Side-chain changes in a nanobody against a Roadblock/LAMTOR2 domain

The target is a Roadblock/LAMTOR2 domain-containing protein from Lymnaeoidea.

Target sequence: MADDMLRSSLECLLEMLLQRGKVSQAFVATVQGEILAKTSGLHVKEQDVMTIVCCLTSSYQGVTRITLFTIAYQCFKLVQSSTLVGRADNSIFVALQGKQTIIVGFAHPSFPGSCIREIQELSQALSQRGL

Starting nanobody, numbered sequentially along its chain: QVQLVESGGGLVQAGGSLRLSCAASGSISSFLRMGWYRQAPGKERELVAAIIRGTITYYADSVKGRFTISRDNAKNTVYLQMNSLKPEDTAVYYCNFMAPLKDPNDIEVEPYWGKGTPVTVSS

Folding the sequences together gives this model.
């Protein structure tokens, strides 16, 4: 269970992430499905987190399709990493498993490399805080 | 269709033990997450313990060292061994399993809930 201080700190980091303009929505969660923080307006549920966890923790390395928010994404893992990328017509997401967290960002499909980099940098910042 | 049936709840004195069990029936043979929530009156439901992919365990801080989650080899039954029980453990305990609805090229995870089993710990 996240405390109010942790939640407020994570929400601040997520809002700063959005201000950089490469990620439109984001959240931070755990492998058991708890949502620690999310950007305002994002209606993510525990089952959405577990859908992503299912892909991230699978040994399968090929392309799979997952459905989030009624949107079907074609998903693949980046080589030798804990990073999952999902692509749909008008959205991409990047999900990254860190030490204690799963970090997910959503962006327009024209920013795939920038979205990946932003999520990787956030993961690094959380890792330095033991997350 | 999956149905979850909890058993093993009841009244116990502080310091005592209870073992909850949860069995799944129906057409789904494997689960991504199997676990237990609890809800005390007037409080939000909280995840107490879970097994993810049959191997990774999670425990809420309030129960670490006292509760143990386990599964049998049949993979569709999960147990919660609750030791050193305290009055603050009083709640309805709900079994919750999560599984992908669609095989294996298409993933959408859905939750399944039991009806709950009451646990009362008296001082």
């Amino acid at each position: 269970m996240a405390d109010d201080m942790l939640r407020s700190s994570l929400e601040c980091l997520l809002e700063m992430l959005l201000q950089r303009g490469k990620v439109s929505q984001a959240f931070v969660a755990t492998v058991q499905g708890e949502i620690l923080a999310k950007t305002s307006g994002l209606h993510v549920k525990e089952q959405d987190v577990m859908t992503i966890v299912c892909c991230l923790t699978s040994s399968y390395q090929g392309v799979t399709r997952i459905t989030l928010f009624t949107i079907a994404y074609q998903c693949f893992k980046l080589v030798q990493s804990s990073t999952l990328v999902g692509r749909a017509d008008n959205s991409i997401f990047v999900a990254l498993q860190g030490k204690q967290t799963i970090i997910v960002g959503f962006a327009h499909p024209s920013f795939p490399g920038s979205c990946i980099r932003e999520i990787q940098e956030l993961s690094q910042a959380l890792s330095q805080r033991g997350l | 269709q999956v149905q979850l049936v909890e058993s093993g709840g009841g009244l116990v004195q502080a310091g005592g033990s209870l073992r909850l069990s949860c069995a799944a029936s129906g057409s789904i043979s494997s689960f991504l997450r199997m676990g237990w929530y609890r809800q005390a009156p007037g409080k939000e439901r909280e995840l107490v313990a879970a097994i993810i992919r049959g191997t990774i365990t999670y425990y809420a801080d309030s129960v670490k060292g006292r509760f143990t989650i386990s599964r049998d080899n049949a993979k569709n039954t999960v147990y919660l061994q609750m030791n050193s029980l305290k009055p603050e453990d009083t709640a309805v305990y709900y079994c919750n399993f999560m599984a992908p609805l669609k095989d294996p090229n298409d993933i959408e995870v859905e939750p399944y809930w039991g009806k709950g089993t009451p646990v009362t710990v008296s001082s």

All structures and binding effects described here are computed predictions, not experimental measurements.

The first step puts histidine in place of Tyr58 in the binder's CDR2 and glutamate in place of Asp106 in CDR3. The design ranks far worse than the starting baseline. His58 still rests on target Gln32, and Glu106 keeps the salt bridge to target Arg65. The losses lie elsewhere: binder Leu47 leaves Gln32, and binder Arg53 loses its hydrogen bond to the target's Cys54 backbone. Preserving local chemistry evidently need not preserve the overall fit.

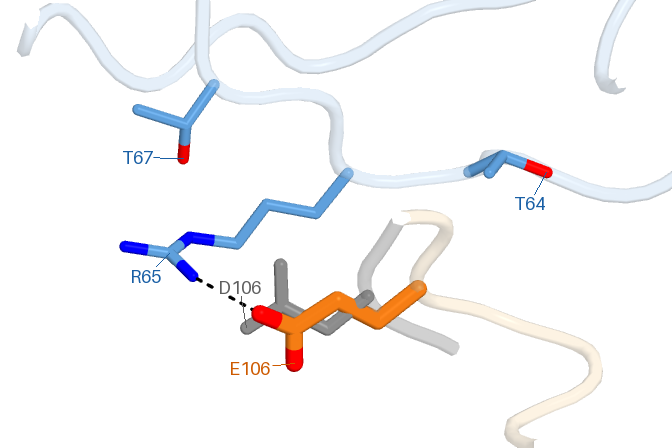
Glutamate (orange) in place of Asp106 (gray), with target Thr64, Arg65 and Thr67 in blue. Here and below, any dashes link polar atoms that lie close in one sampled model; the text goes by what most predictions agree on, which may be fewer bonds.

The next step combines threonine in place of Ile52 in CDR2 with lysine in place of Met98 and asparagine in place of Val109 in CDR3. This is predicted to be strongly deleterious, and no reliable complex emerges. In the baseline, Ile52 touches target Gln32, Met98 lies against Glu46 and Met50, and Val109 against Met50 and Thr51. Making all three more polar probably weakens the hydrophobic packing, particularly around Met50.

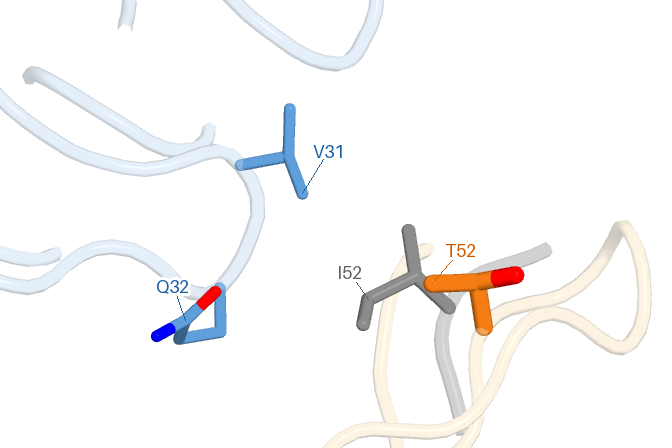
Threonine in place of Ile52, overlaid on the baseline pose near target Val31 and Gln32.

With isoleucine in place of Leu32 and lysine in place of Arg33, both in CDR1, the modelled interface improves. Ile32 still covers target Met50 and Cys54. Lys33, like the arginine, forms a salt bridge with target Glu46, hydrogen-bonds to the Gln32 backbone and lies along Met50. Binder Ile52 now also reaches Met50, and binder Met98 reaches Gln47, suggesting a closer fit with unchanged chemistry. Both changes enter the baseline.

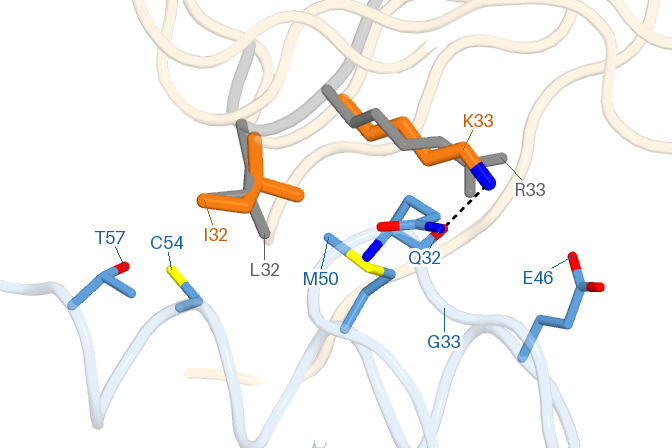
Isoleucine in place of Leu32 and lysine in place of Arg33, with target Gln32, Glu46, Met50 and Cys54.

Arginine in place of Ile56 in CDR2, together with proline in place of Asp106, ranks far worse. Ile56 has no stable contact to lose, whereas Asp106 lies against target Arg65. Proline restricts the backbone and might disturb CDR3 here, but the variant has no dependable pose from which to judge either change.

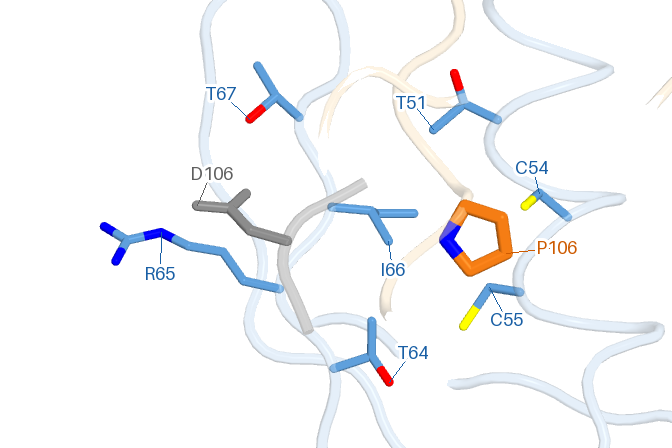
Proline in place of Asp106, overlaid on the baseline pose beside target Thr64 to Thr67.

Glycine in place of Asn105 and serine in place of Glu108, both in CDR3, are predicted to be deleterious together. Gly105 retains the backbone hydrogen bond to target Arg65, which needs no side chain. The short Ser108, however, gives up glutamate's packing on target Thr67 and only grazes Thr51. Although binder Ile32 gains target Val53, the binder also loses Ile52's contact with Met50, Met98's with Glu46 and Arg53's bond to Cys54.

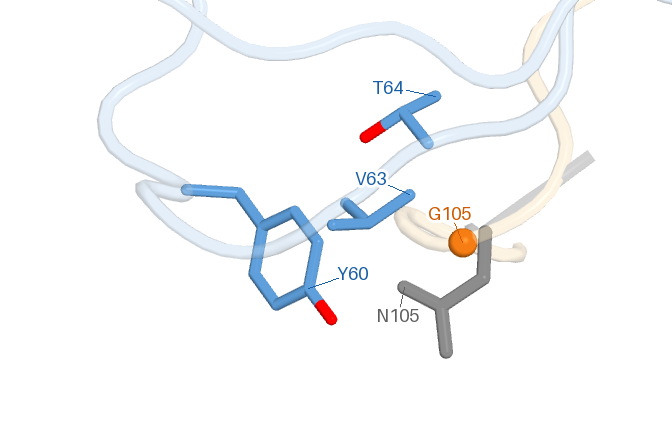
Glycine in place of Asn105, near target Tyr60, Val63 and Thr64.

A design carrying lysine in place of Arg53 in CDR2, glutamine in place of Tyr58 and glutamine in place of Val109 is predicted to bind much more weakly, with no credible docking. Arg53 hydrogen-bonds to both the target's Cys54 backbone and Thr57, a reach that lysine's single amino group may not match. The glutamines also remove the ring on target Gln32 and the compact hydrophobic group on Met50 and Thr51.

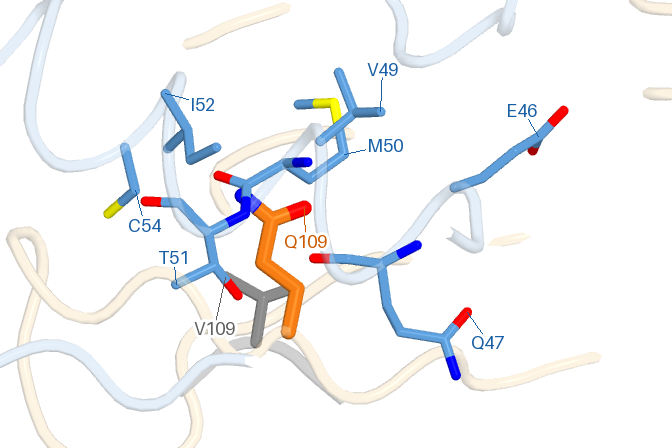
Glutamine in place of Val109, overlaid on the baseline pose near target Gln47, Met50 and Thr51.

The following step introduces glycine in place of Arg53, aspartate in place of Pro104 in CDR3 and serine in place of Glu108. The modelled interface deteriorates. Glycine forfeits all of the arginine's contacts, Asp104 loses proline's faint touch on target Tyr60 and Thr64, and Ser108 again falls short of Thr67. Binder Val109 gains a backbone hydrogen bond to target Gln47, but Ile107 loses its bond to Thr67 and its packing on Cys54, suggesting a less secure loop.

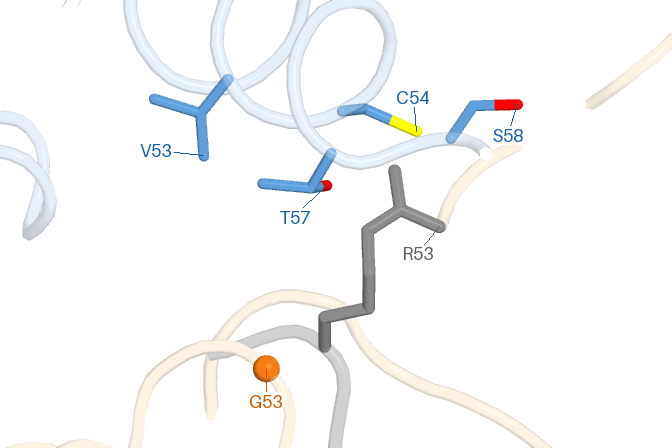
Glycine in place of Arg53, with target Val53, Cys54, Thr57 and Ser58.

Asparagine in place of Ile52 with glutamate in place of Ile107 in CDR3 ranks far worse and yields no trustworthy pose. Ile52 normally covers target Gln32 and Met50. Ile107 packs against target Cys54, Cys55 and Thr64 while its backbone pairs with Arg65 and Thr67. A carboxylate on this largely uncharged surface would probably be costly to desolvate, though the asparagine may contribute too.

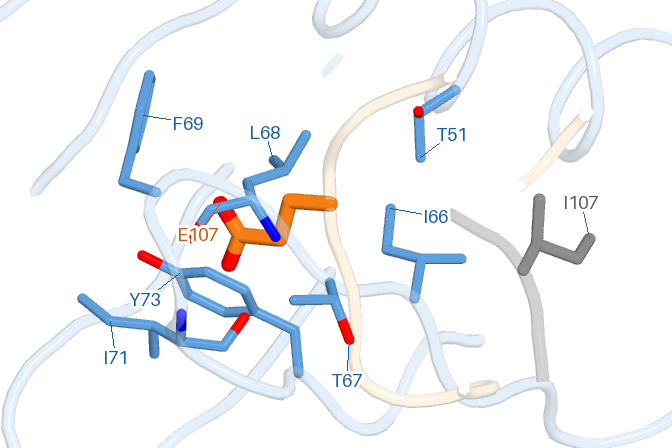
Glutamate in place of Ile107, overlaid on the baseline pose near target Thr51, Ile66 and Thr67.

Pairing proline in place of Asp106 with serine in place of Glu108 is predicted to be strongly deleterious. Pro106 makes no lasting contact, Ser108 merely brushes target Thr51, and binder Asn105 loses its backbone bond to Arg65. This stretch of CDR3 appears to loosen from the target strand. Binder Val109 gains contact with target Cys54, but Arg53's bond to that residue disappears.

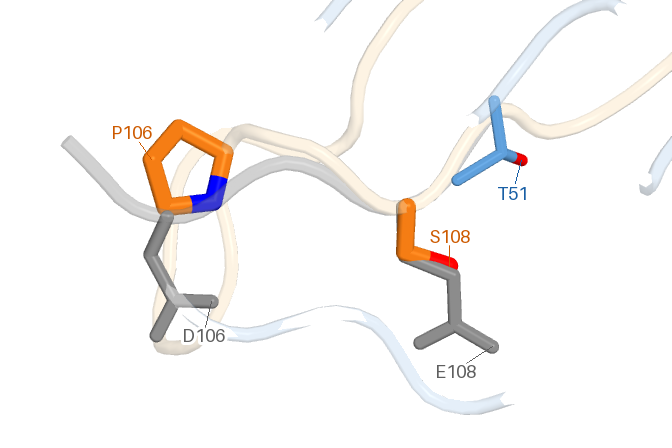
Proline in place of Asp106 and serine in place of Glu108, with the earlier binder overlaid on the new pose near target Thr51.

When arginine in place of Lys102 in CDR3 accompanies proline in place of Asp106, the design ranks far worse. Lys102 has no persistent contact in the baseline, although it starts out near the like-charged target Arg65. Keeping that positive charge while removing the nearby aspartate may be unfavorable, but the pose is too uncertain to tell.

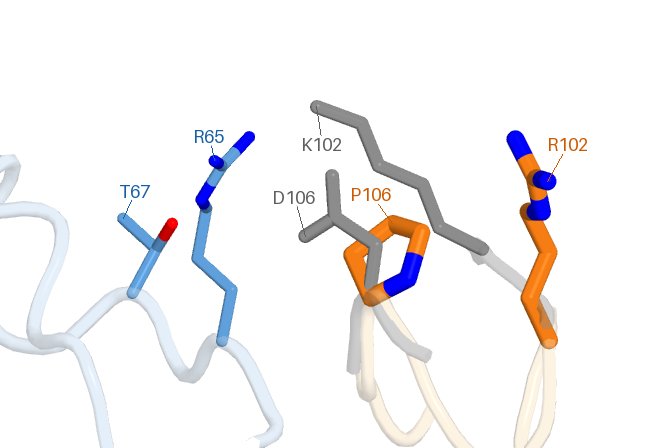
Arginine in place of Lys102 and proline in place of Asp106, with target Arg65 and Thr67.

Another step uses lysine in place of Arg53, leucine in place of Asp106 and glutamate in place of Val109. Predicted binding is far weaker, and the model cannot place the binder reliably. The changes affect the contacts with target Cys54 and Thr57, with Arg65, and with Met50 and Thr51, respectively. A charge against Met50 is a plausible cause, consistent with the earlier polar residues at binder position 109.

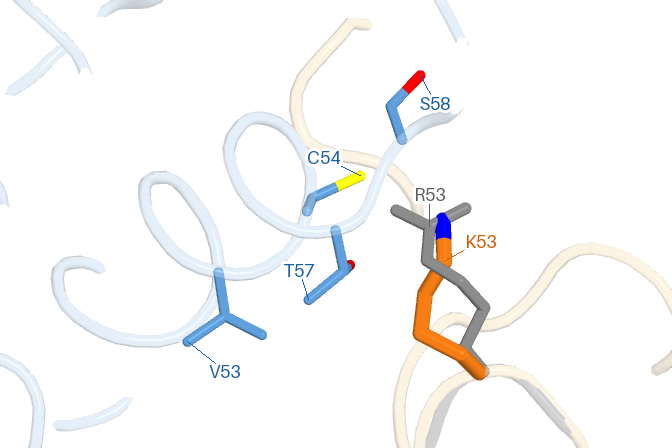
Lysine in place of Arg53, overlaid on the baseline pose near target Cys54, Thr57 and Ser58.

With serine in place of Pro104 and asparagine in place of Val109, the modelled interface deteriorates sharply, again leaving no convincing pose. Pro104 scarcely meets target Tyr60 and Thr64, whereas Val109 packs on Met50 and Thr51 and hydrogen-bonds to Thr51 through its backbone. Losing valine is the likelier explanation, although proline may help shape the loop.

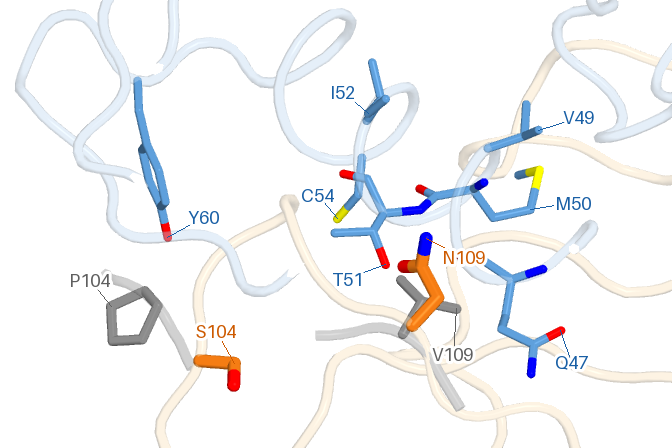
Serine in place of Pro104 and asparagine in place of Val109, overlaid on the baseline pose near target Met50, Thr51 and Tyr60.

Valine in place of Leu101, glycine in place of Asn105 and proline in place of Asp106, all in CDR3, are together predicted to be beneficial. Neither residue at position 101 makes steady contact. Gly105 gives up the backbone bond to target Arg65, while Pro106 packs on both Arg65 and Ile66. Binder Met98 loses target Glu46, and Ile107 loses Cys54 and Cys55, so contacts alone do not explain the gain. The earlier Pro106 variants all retain Asn105, and a flexible glycine may let the rigid proline settle, though Val101 could also matter. All three changes join the baseline.

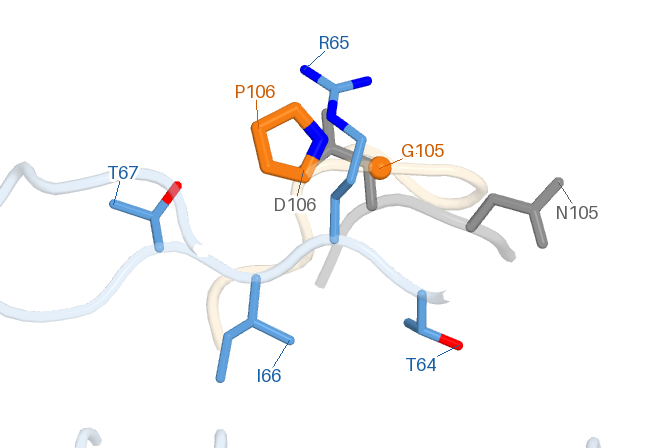
Glycine in place of Asn105 and proline in place of Asp106, beside target Thr64 to Thr67.

From this baseline, threonine in place of Arg53, glutamine in place of Ile107 and glutamate in place of Pro111 in CDR3 rank far worse, without a dependable complex. Threonine is probably too short to reproduce arginine's contacts with target Cys54, Thr57 and Ser58. Glutamine lacks the β-branching that may favor Ile107's backbone pairing with Arg65 and Thr67, and glutamate brings charge to where proline rests on target Gln47.

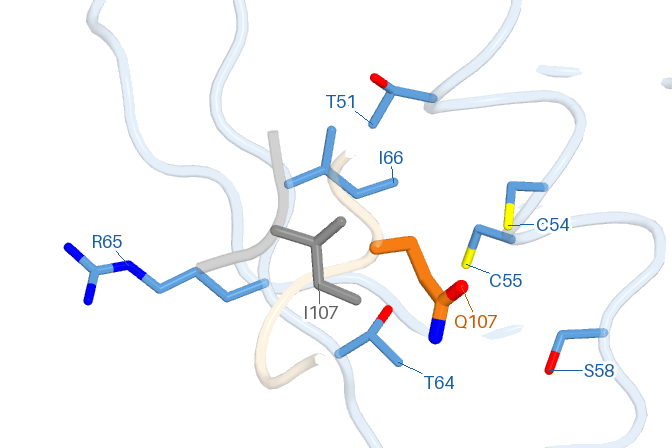
Glutamine in place of Ile107, with target Cys54, Cys55, Arg65 and Ile66.

Phenylalanine in place of Tyr58 and glutamate in place of Pro106 prove strongly deleterious in the predictions. Phe58 stays on target Gln32, and Glu106 trades proline's packing for a salt bridge with Arg65. Binder Gly105 regains its bond to Arg65, and Ile107 its packing on Cys54 and Cys55. However, Ile107 and Glu108 both lose target Thr67, and Arg53 loses its Cys54 bond. As in the first step, the salt bridge seems insufficient to offset losses elsewhere.

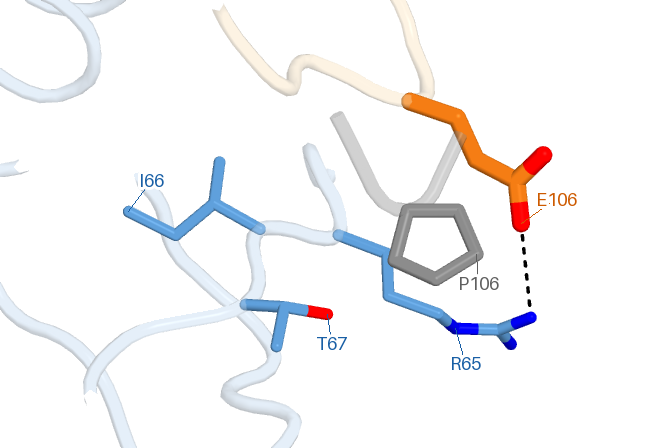
Glutamate in place of Pro106, with target Arg65, Ile66 and Thr67.

A step with threonine in place of Tyr58 and valine in place of Pro111 ranks far worse. The binder shifts on the target: Thr58 no longer reaches target Gln32, and Val111 sits on Thr51 and Cys54 instead of Gln47. Binder Lys33 and Leu47 also lose Gln32, and Lys33 leaves Met50. Either original ring may help hold the binder's orientation.

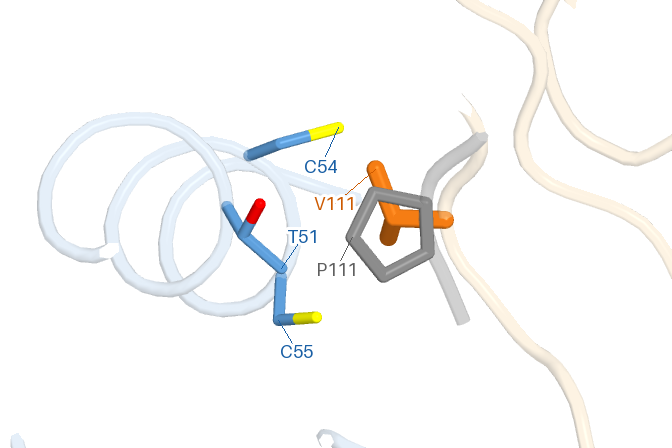
Valine in place of Pro111, with the earlier binder overlaid on the new pose near target Thr51, Cys54 and Cys55.

The best design overall carries Ile32, Lys33, Val101, Gly105 and Pro106. It ranks far better than the start, and its interface is predicted with confidence.

Final sequence: QVQLVESGGGLVQAGGSLRLSCAASGSISSFIKMGWYRQAPGKERELVAAIIRGTITYYADSVKGRFTISRDNAKNTVYLQMNSLKPEDTAVYYCNFMAPVKDPGPIEVEPYWGKGTPVTVSS

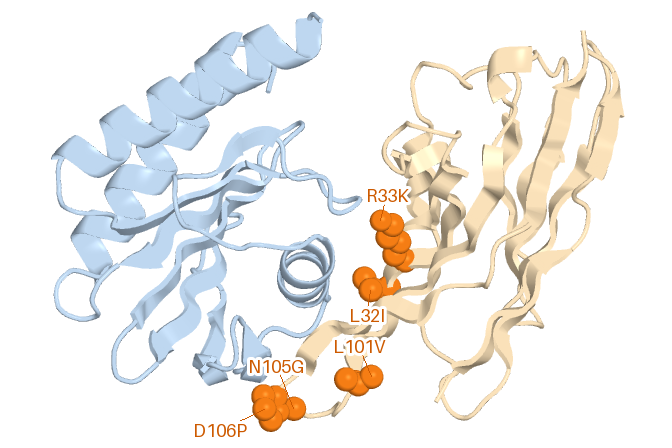
The final complex, with the target pale blue, the binder pale orange and side chains that differ from the start as orange spheres.

On this target, the predictions favor hydrophobic cover for the helical face around Met50, Thr51 and Cys54, supplied by binder Ile32, Ile52, Met98, Pro100 and Val109, with Pro111 on target Gln47. Polar anchors flank this patch: binder Lys33 and Tyr37 engage target Glu46, and Arg53 bonds to Cys54 and Thr57. Binder Leu47 and Tyr58 rest on the target's Gln32 loop. Along the target's Arg65 to Thr67 strand, the models favor backbone pairing through Ile107, the long side chain of Glu108, and Pro106 when accompanied by Gly105 and Val101.

Because changes always come in groups, individual preferences remain inferences. The predictions nevertheless disfavor polar or charged residues at binder positions 52, 107 and 109, replacement of Arg53 or Tyr58, serine at 108, and glutamate at 106 despite its salt bridge.